# Minibinder replacements against a Secretin/TonB short N-terminal domain-containing protein

The starting design is an 88-residue minibinder that lays its first helix across a Secretin/TonB short N-terminal domain-containing protein from unclassified Acidobacteriota. All structures and binding effects here are computed estimates, untested by experiment.

Target: MTISTLILTALLAQAQLITLDARDMDLGDFLRFMGQVADMNVVIHPAVQGKINLMVKEARWDQVLDMVLKTHGLAKEVEGNIMRIFPLANLEAEARQKAAAEQACLNALPLQTHTYFLNYAKAENIAPIISRMLSPRGSVVAYPARNAVIVRDIRNAEQCSP

Starting binder: SKEEILLEYFELAAIVGFIFFFELDGKNEKNRKKLKEFLKELEEELKKKGFKDPKIKVYKEDKDDDIDVFVEINGLTPDEIIKKYLKN

Computed backbone of the complex, before any changes:
Amino acid sequence: MTISTLILTALLAQAQLITLDARDMDLGDFLRFMGQVADMNVVIHPAVQGKINLMVKEARWDQVLDMVLKTHGLAKEVEGNIMRIFPLANLEAEARQKAAAEQACLNALPLQTHTYFLNYAKAENIAPIISRMLSPRGSVVAYPARNAVIVRDIRNAEQCSP
Amino acid sequence: SKEEILLEYFELAAIVGFIFFFELDGKNEKNRKKLKEFLKELEEELKKKGFKDPKIKVYKEDKDDDIDVFVEINGLTPDEIIKKYLKN
Repeated sequence: MTISTLILTALLAQAQLITLDARDMDLGDFLRFMGQVADMNVVIHPAVQGKINLMVKEARWDQVLDMVLKTHGLAKEVEGNIMRIFPLANLEAEARQKAAAEQACLNALPLQTHTYFLNYAKAENIAPIISRMLSPRGSVVAYPARNAVIVRDIRNAEQCSP
Repeated sequence: SKEEILLEYFELAAIVGFIFFFELDGKNEKNRKKLKEFLKELEEELKKKGFKDPKIKVYKEDKDDDIDVFVEINGLTPDEIIKKYLKN
């Protein structure tokens, strides 16, 4: 570590400090200001609204932002140099919608049957073991007369989870 | 015999591998963990049957529309074990 590296590290830490006395400030205006401080592009969901009151002195901009987001029930999502800000409730609703869509997709998959003829293992011994690996919709039956296991389960479940 | 037991476990691992890669979502972390835990159970069963430090490897090779499932136990394939069994 050289003196130049130490100075750069110290400058970056100080450049991240803000001093702000905001009284009845528009929340959107504050978020845009924080984007300028962070050198990030900010996209604010239309439902984000309100006023803020805060007094901070020489505080880290990221800590101040996180506090304000938490106070107003907001979430952020960062991809590259773009920061999206939206109500936390929207994130939870989107997650529930995605989970419901995946489950509906899995429930709609056709069941297919495959028969596995065994040369070395015994079907009666193997069937209970295979049963543990199947999806919730799957089943397996031993067919001792042919030493086979008949497996019925969904196929291509990965298409439901892009 | 030990060879017959090993072939039994090869066959079981192959079927489970096929179910995992062909029928279930093999890229899903939960399913991958489930397969890994199952393979460890098989290795423990082989240890109880007198096999030293068994390691079962299951993998797939994608070819167009087909999935080929391969199983190795301590670097041996089923064909190599059949060869040894027939010669012993």

Residues numbered above 100 belong to the target, and the rest to the binder. Early in helix 1, L7 and E8 rest against target Y120, while E11 hydrogen-bonds to the backbone of N119, Y120 and A121. In the middle, L12, I15, V16 and I19 cover a hydrophobic patch formed by I126, I129, I130, M133 and L134. Farther along, F18 meets Y116, and F22 and E23 meet H114. Helix 2 adds K34, F38 and E41 beside the target helix.

Each mutant is built on and compared with the reference, the best design so far.

## F18M and I19Y

This mutant ranks worse than the starting design. M18 still lies against target Y116. Y19 trades the contact with L134 for one with M133 and a hydrogen bond to D153, while binder I15 shifts from I130 to L118. The larger ring may disturb the hydrophobic fit, although either replacement could be responsible.

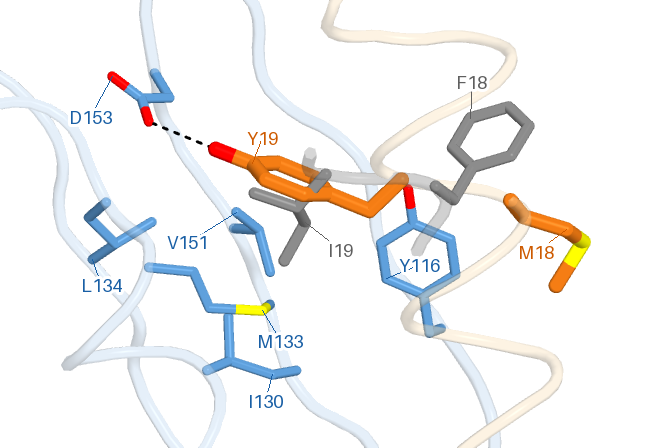
I19Y and F18M near target Y116, M133, L134 and D153, with old side chains gray, new ones orange and target residues blue. Here and below, any dashes link polar atoms that lie close in one sampled model; the text counts only contacts that most of the models share.

## L12F and E23S

Predicted affinity decreases sharply, and the model cannot place the binder reliably. Phenylalanine may crowd the space L12 fills against target I126 and I129, while serine may be too short to reach H114 as E23 does.

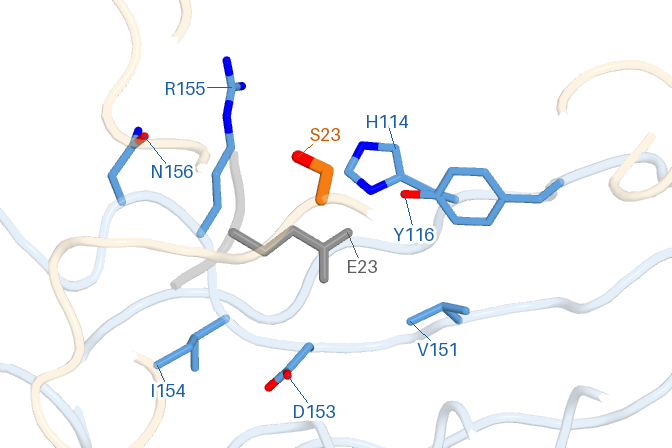
E23S, overlaid on the reference pose, near target H114, D153 and N156.

## E11Y and I15M

Together these are predicted to be very harmful. No dependable binding geometry emerges. Tyrosine lacks the carboxylate with which E11 grips the target backbone, and methionine changes the shape presented to Y116 and I130.

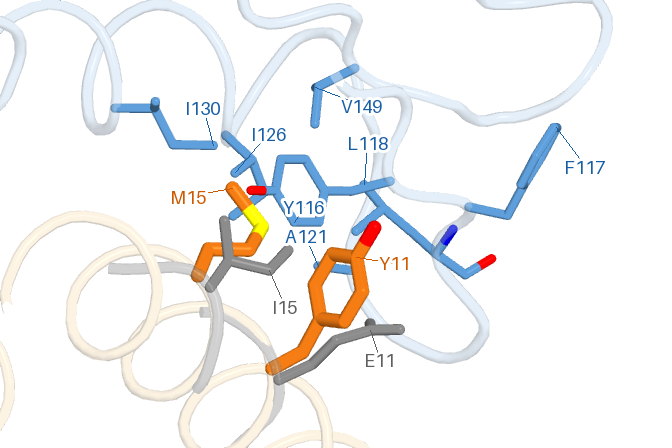
E11Y and I15M, overlaid on the reference pose, near target Y116, L118, A121 and I130.

## E11D, V16F and E41K

The mutant ranks far worse, with its placement uncertain. Aspartate shortens the reach to the target backbone, and phenylalanine adds bulk against M133. On helix 2, E41K turns a salt bridge with target R132 into a possible repulsion. Their effects cannot be separated.

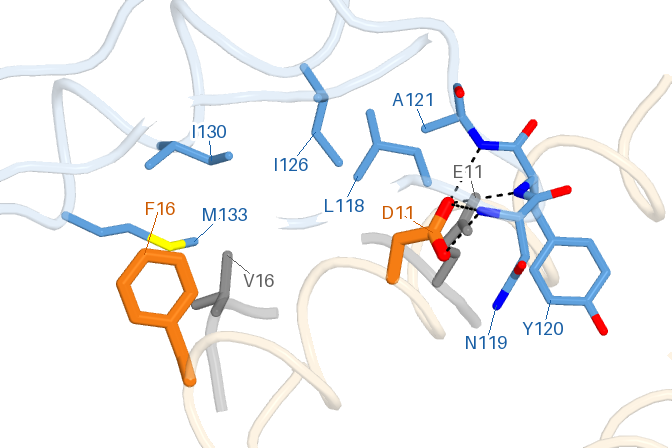
E11D and V16F near target N119, Y120, A121 and M133.

## E11M and F22Y

A large decrease in affinity is predicted, and the binder finds no clear position. Methionine cannot reproduce the backbone hydrogen bonds of E11, a plausible cause. The hydroxyl added at position 22, where phenylalanine touches target H114 and R155, may also contribute.

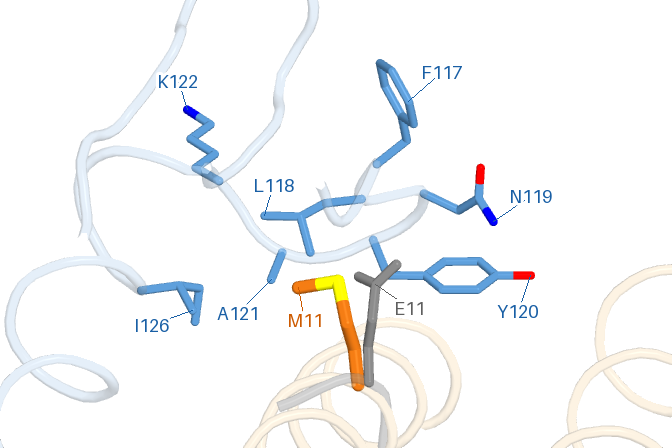
E11M, overlaid on the reference pose, near target L118, N119, Y120 and A121.

## E11N, E23K and K27R

This combination ranks far worse. The modelled complex is too uncertain to read. Asparagine is shorter than E11 and uncharged, so it may hold the target backbone poorly. Lysine at 23 could complement target D153 but would also approach R155. K27, in a binder loop, has no lasting target contact to lose.

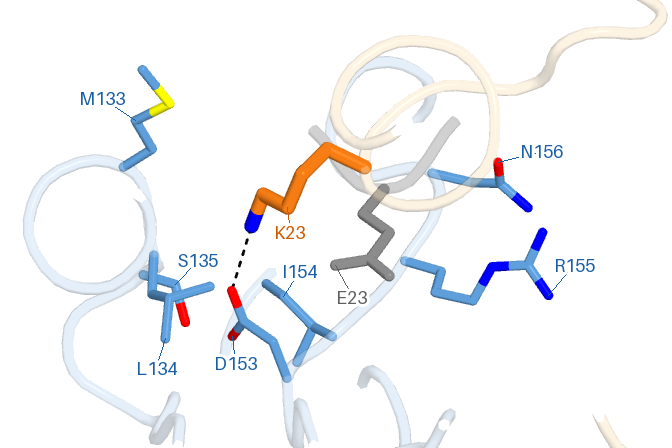
E23K near target D153, R155 and N156.

## L12E and K34G

Predicted affinity falls steeply. The model settles on no convincing arrangement. L12E would put a charge against hydrophobic target I126 and I129, which is probably costly. Glycine removes the side chain that touches M133 and hydrogen-bonds to the R132 backbone, and it may loosen helix 2.

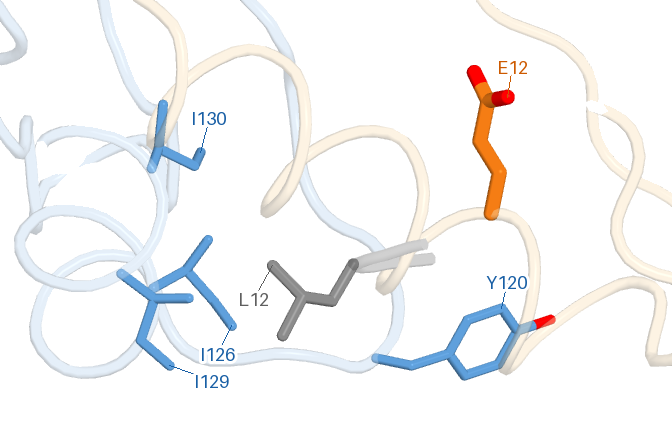
L12E, overlaid on the reference pose, near target I126, I129 and I130.

## E11D, F22I and E23A

The mutant ranks worse. D11 keeps the hydrogen bonds to the target backbone at N119, Y120 and A121, so a shorter carboxylate can serve here. I22 and A23 both lose contact with H114, and A23 only grazes I154 through N156. Binder L24 also leaves S135, and K34 loses its bond to R132. The cost may come from these losses, from the shorter anchor, or from both.

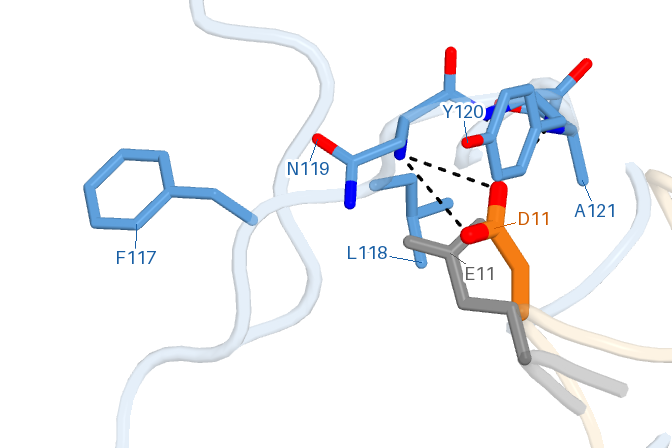
E11D near target L118, N119, Y120 and A121.

## K27F and F38Y

These replacements are predicted to be strongly harmful. The binder's position becomes unreliable. F38 lies against target I129 and M133, where a hydroxyl may lack a partner, and K27F puts a hydrophobic ring on a loop residue with no stable target contact.

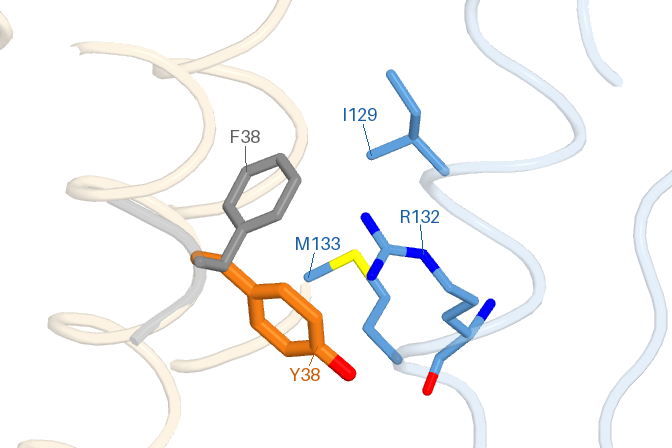
F38Y near target I129, R132 and M133.

## F18H and F22N

Predicted affinity increases greatly, and this mutant becomes the reference. H18 keeps a ring against target Y116 and adds a hydrogen bond to it, while binder I19 gains contact with V151. N22 only brushes R155 and N156, and neither it nor E23 now engages H114. A polar ring suited to the tyrosine is a likely explanation, but removing the bulk of F22 may help too.

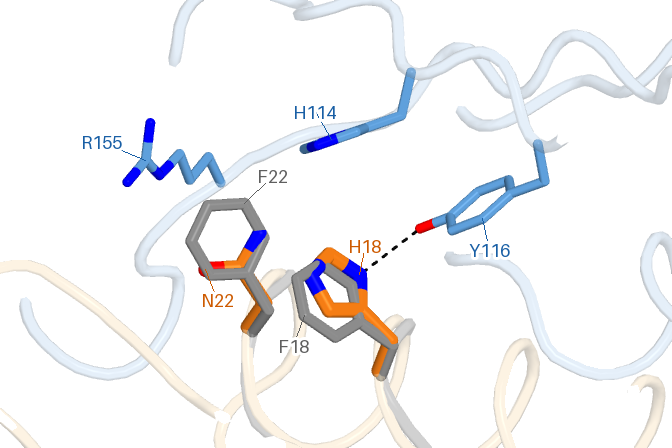
F22N and F18H near target H114, Y116 and R155.

## N22M, E23Q and L24G

The mutant ranks better and takes over as the reference, retaining H18. M22 restores contact with target H114 and R155. Where E23 sat close to the like charge of D153, neutral Q23 hydrogen-bonds to it. The backbone at positions 22 and 23 bonds to that of N156, and Q23 also to A157.

In the following loop, G24 gives up the contact with S135, and binder D25 leaves A157 and E158. Charge relief, the flexible methionine and a freer turn at glycine could each contribute.

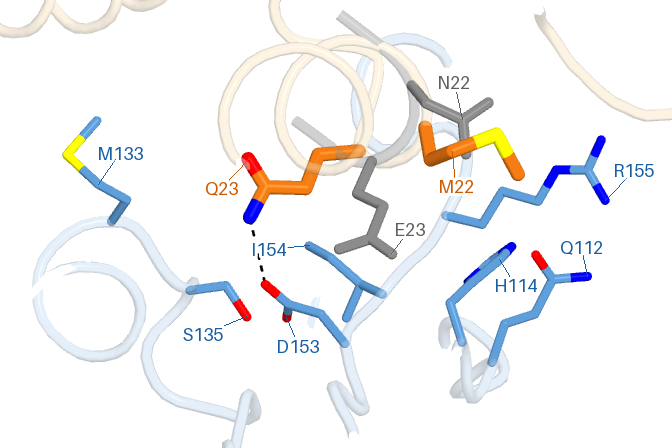
E23Q and N22M near target H114, D153 and R155.

## L7K and L35M

The pair is predicted to be harmless but brings no gain, so the reference stays. K7 still rests on target Y120, presumably through the hydrocarbon part of its side chain. M35, on helix 2, just reaches M133, which L35 does not steadily touch.

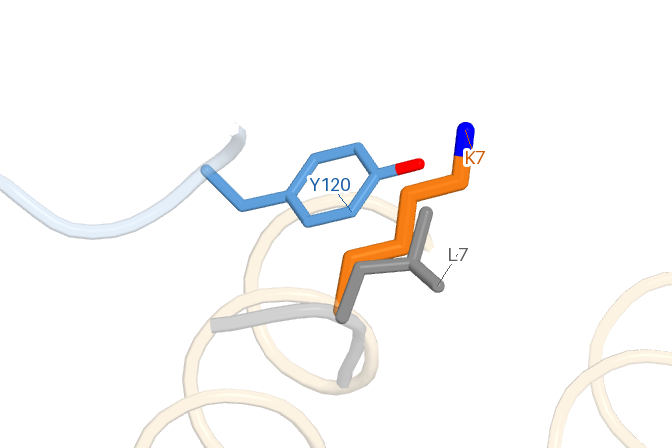
L7K beside target Y120.

## L7K and K47R

Predicted affinity is essentially unchanged. K7 again keeps its contact with target Y120, and position 47 on helix 2 stays out of the interface with either side chain. As in the previous mutant, K34 gains a hydrogen bond to the L134 backbone without evident benefit. Neither replacement is carried forward.

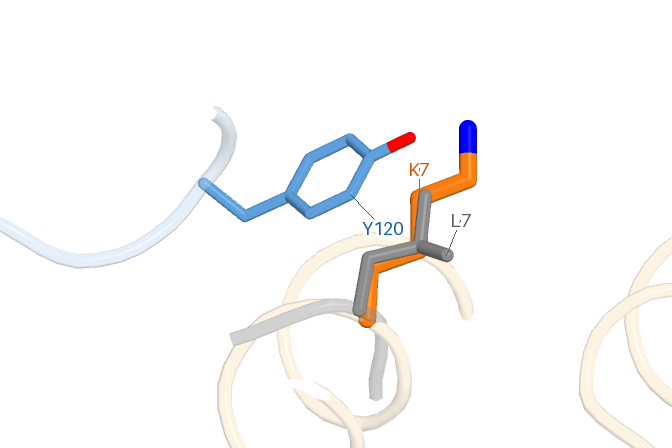
L7K next to target Y120.

## E11F and I19F

This mutant ranks far worse than the reference. F11 still touches target L118, N119 and A121 but makes none of the backbone hydrogen bonds, suggesting that contact alone is insufficient here. F19 leaves L134 and reaches toward H114 and D153, while Q23 loses its bond to D153. The ring may both fit poorly and displace a useful polar contact.

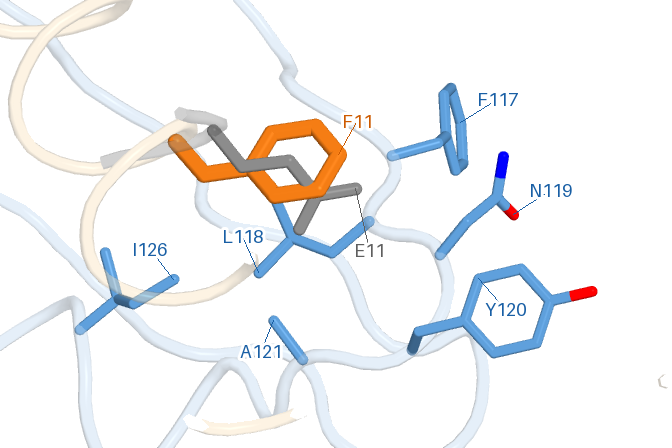
E11F near target L118, N119, Y120 and A121.

## E8G and K34V

The mutant ranks about level with the reference, which is kept. G8 retains little contact with target Y120 and A121, and V34 little with M133. Binder E4 moves against Y120 and may compensate. Both original side chains appear dispensable in this setting.

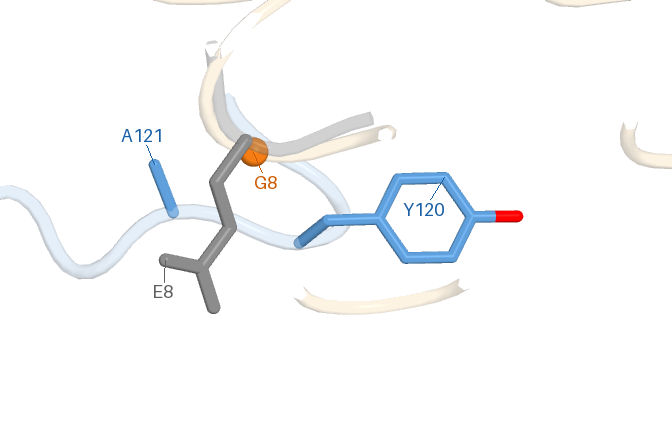
E8G near target Y120 and A121.

## The resulting design

The best design carries F18H, F22M, E23Q and L24G. It ranks far better than the start, with a confidently modelled interface.

Final binder: SKEEILLEYFELAAIVGHIFFMQGDGKNEKNRKKLKEFLKELEEELKKKGFKDPKIKVYKEDKDDDIDVFVEINGLTPDEIIKKYLKN

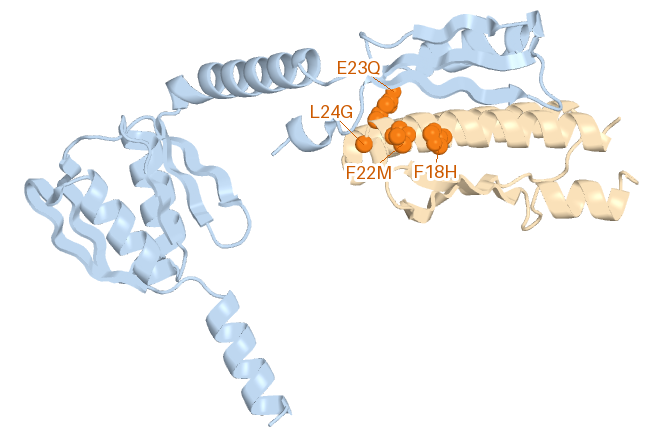
The final complex, with the target pale blue, the binder pale orange and side chains that differ from the start as orange spheres.

## What this target wants

The predictions favor a helix with a hydrophobic middle and polar contacts on either side, though every mutant combines replacements, so single-position lessons are inferences.

Keep glutamate at binder position 11, facing the target backbone from N119 to A121. Every mutant that replaces it ranks lower, even when aspartate preserves the bonds. Keep aliphatic side chains at 12, 15, 16 and 19, with F38 alongside, over the patch from I126 to L134. Avoid aromatic rings at 12, 16 and 19, a charge at 12 and a hydroxyl at 38.

Toward the helix end, the models favor histidine at 18 to hydrogen-bond with target Y116, methionine at 22 against H114 and R155, and a neutral amide at 23 beside D153, followed by glycine. Positions 7, 8, 34, 35 and 47 accept the replacements tried with little predicted effect.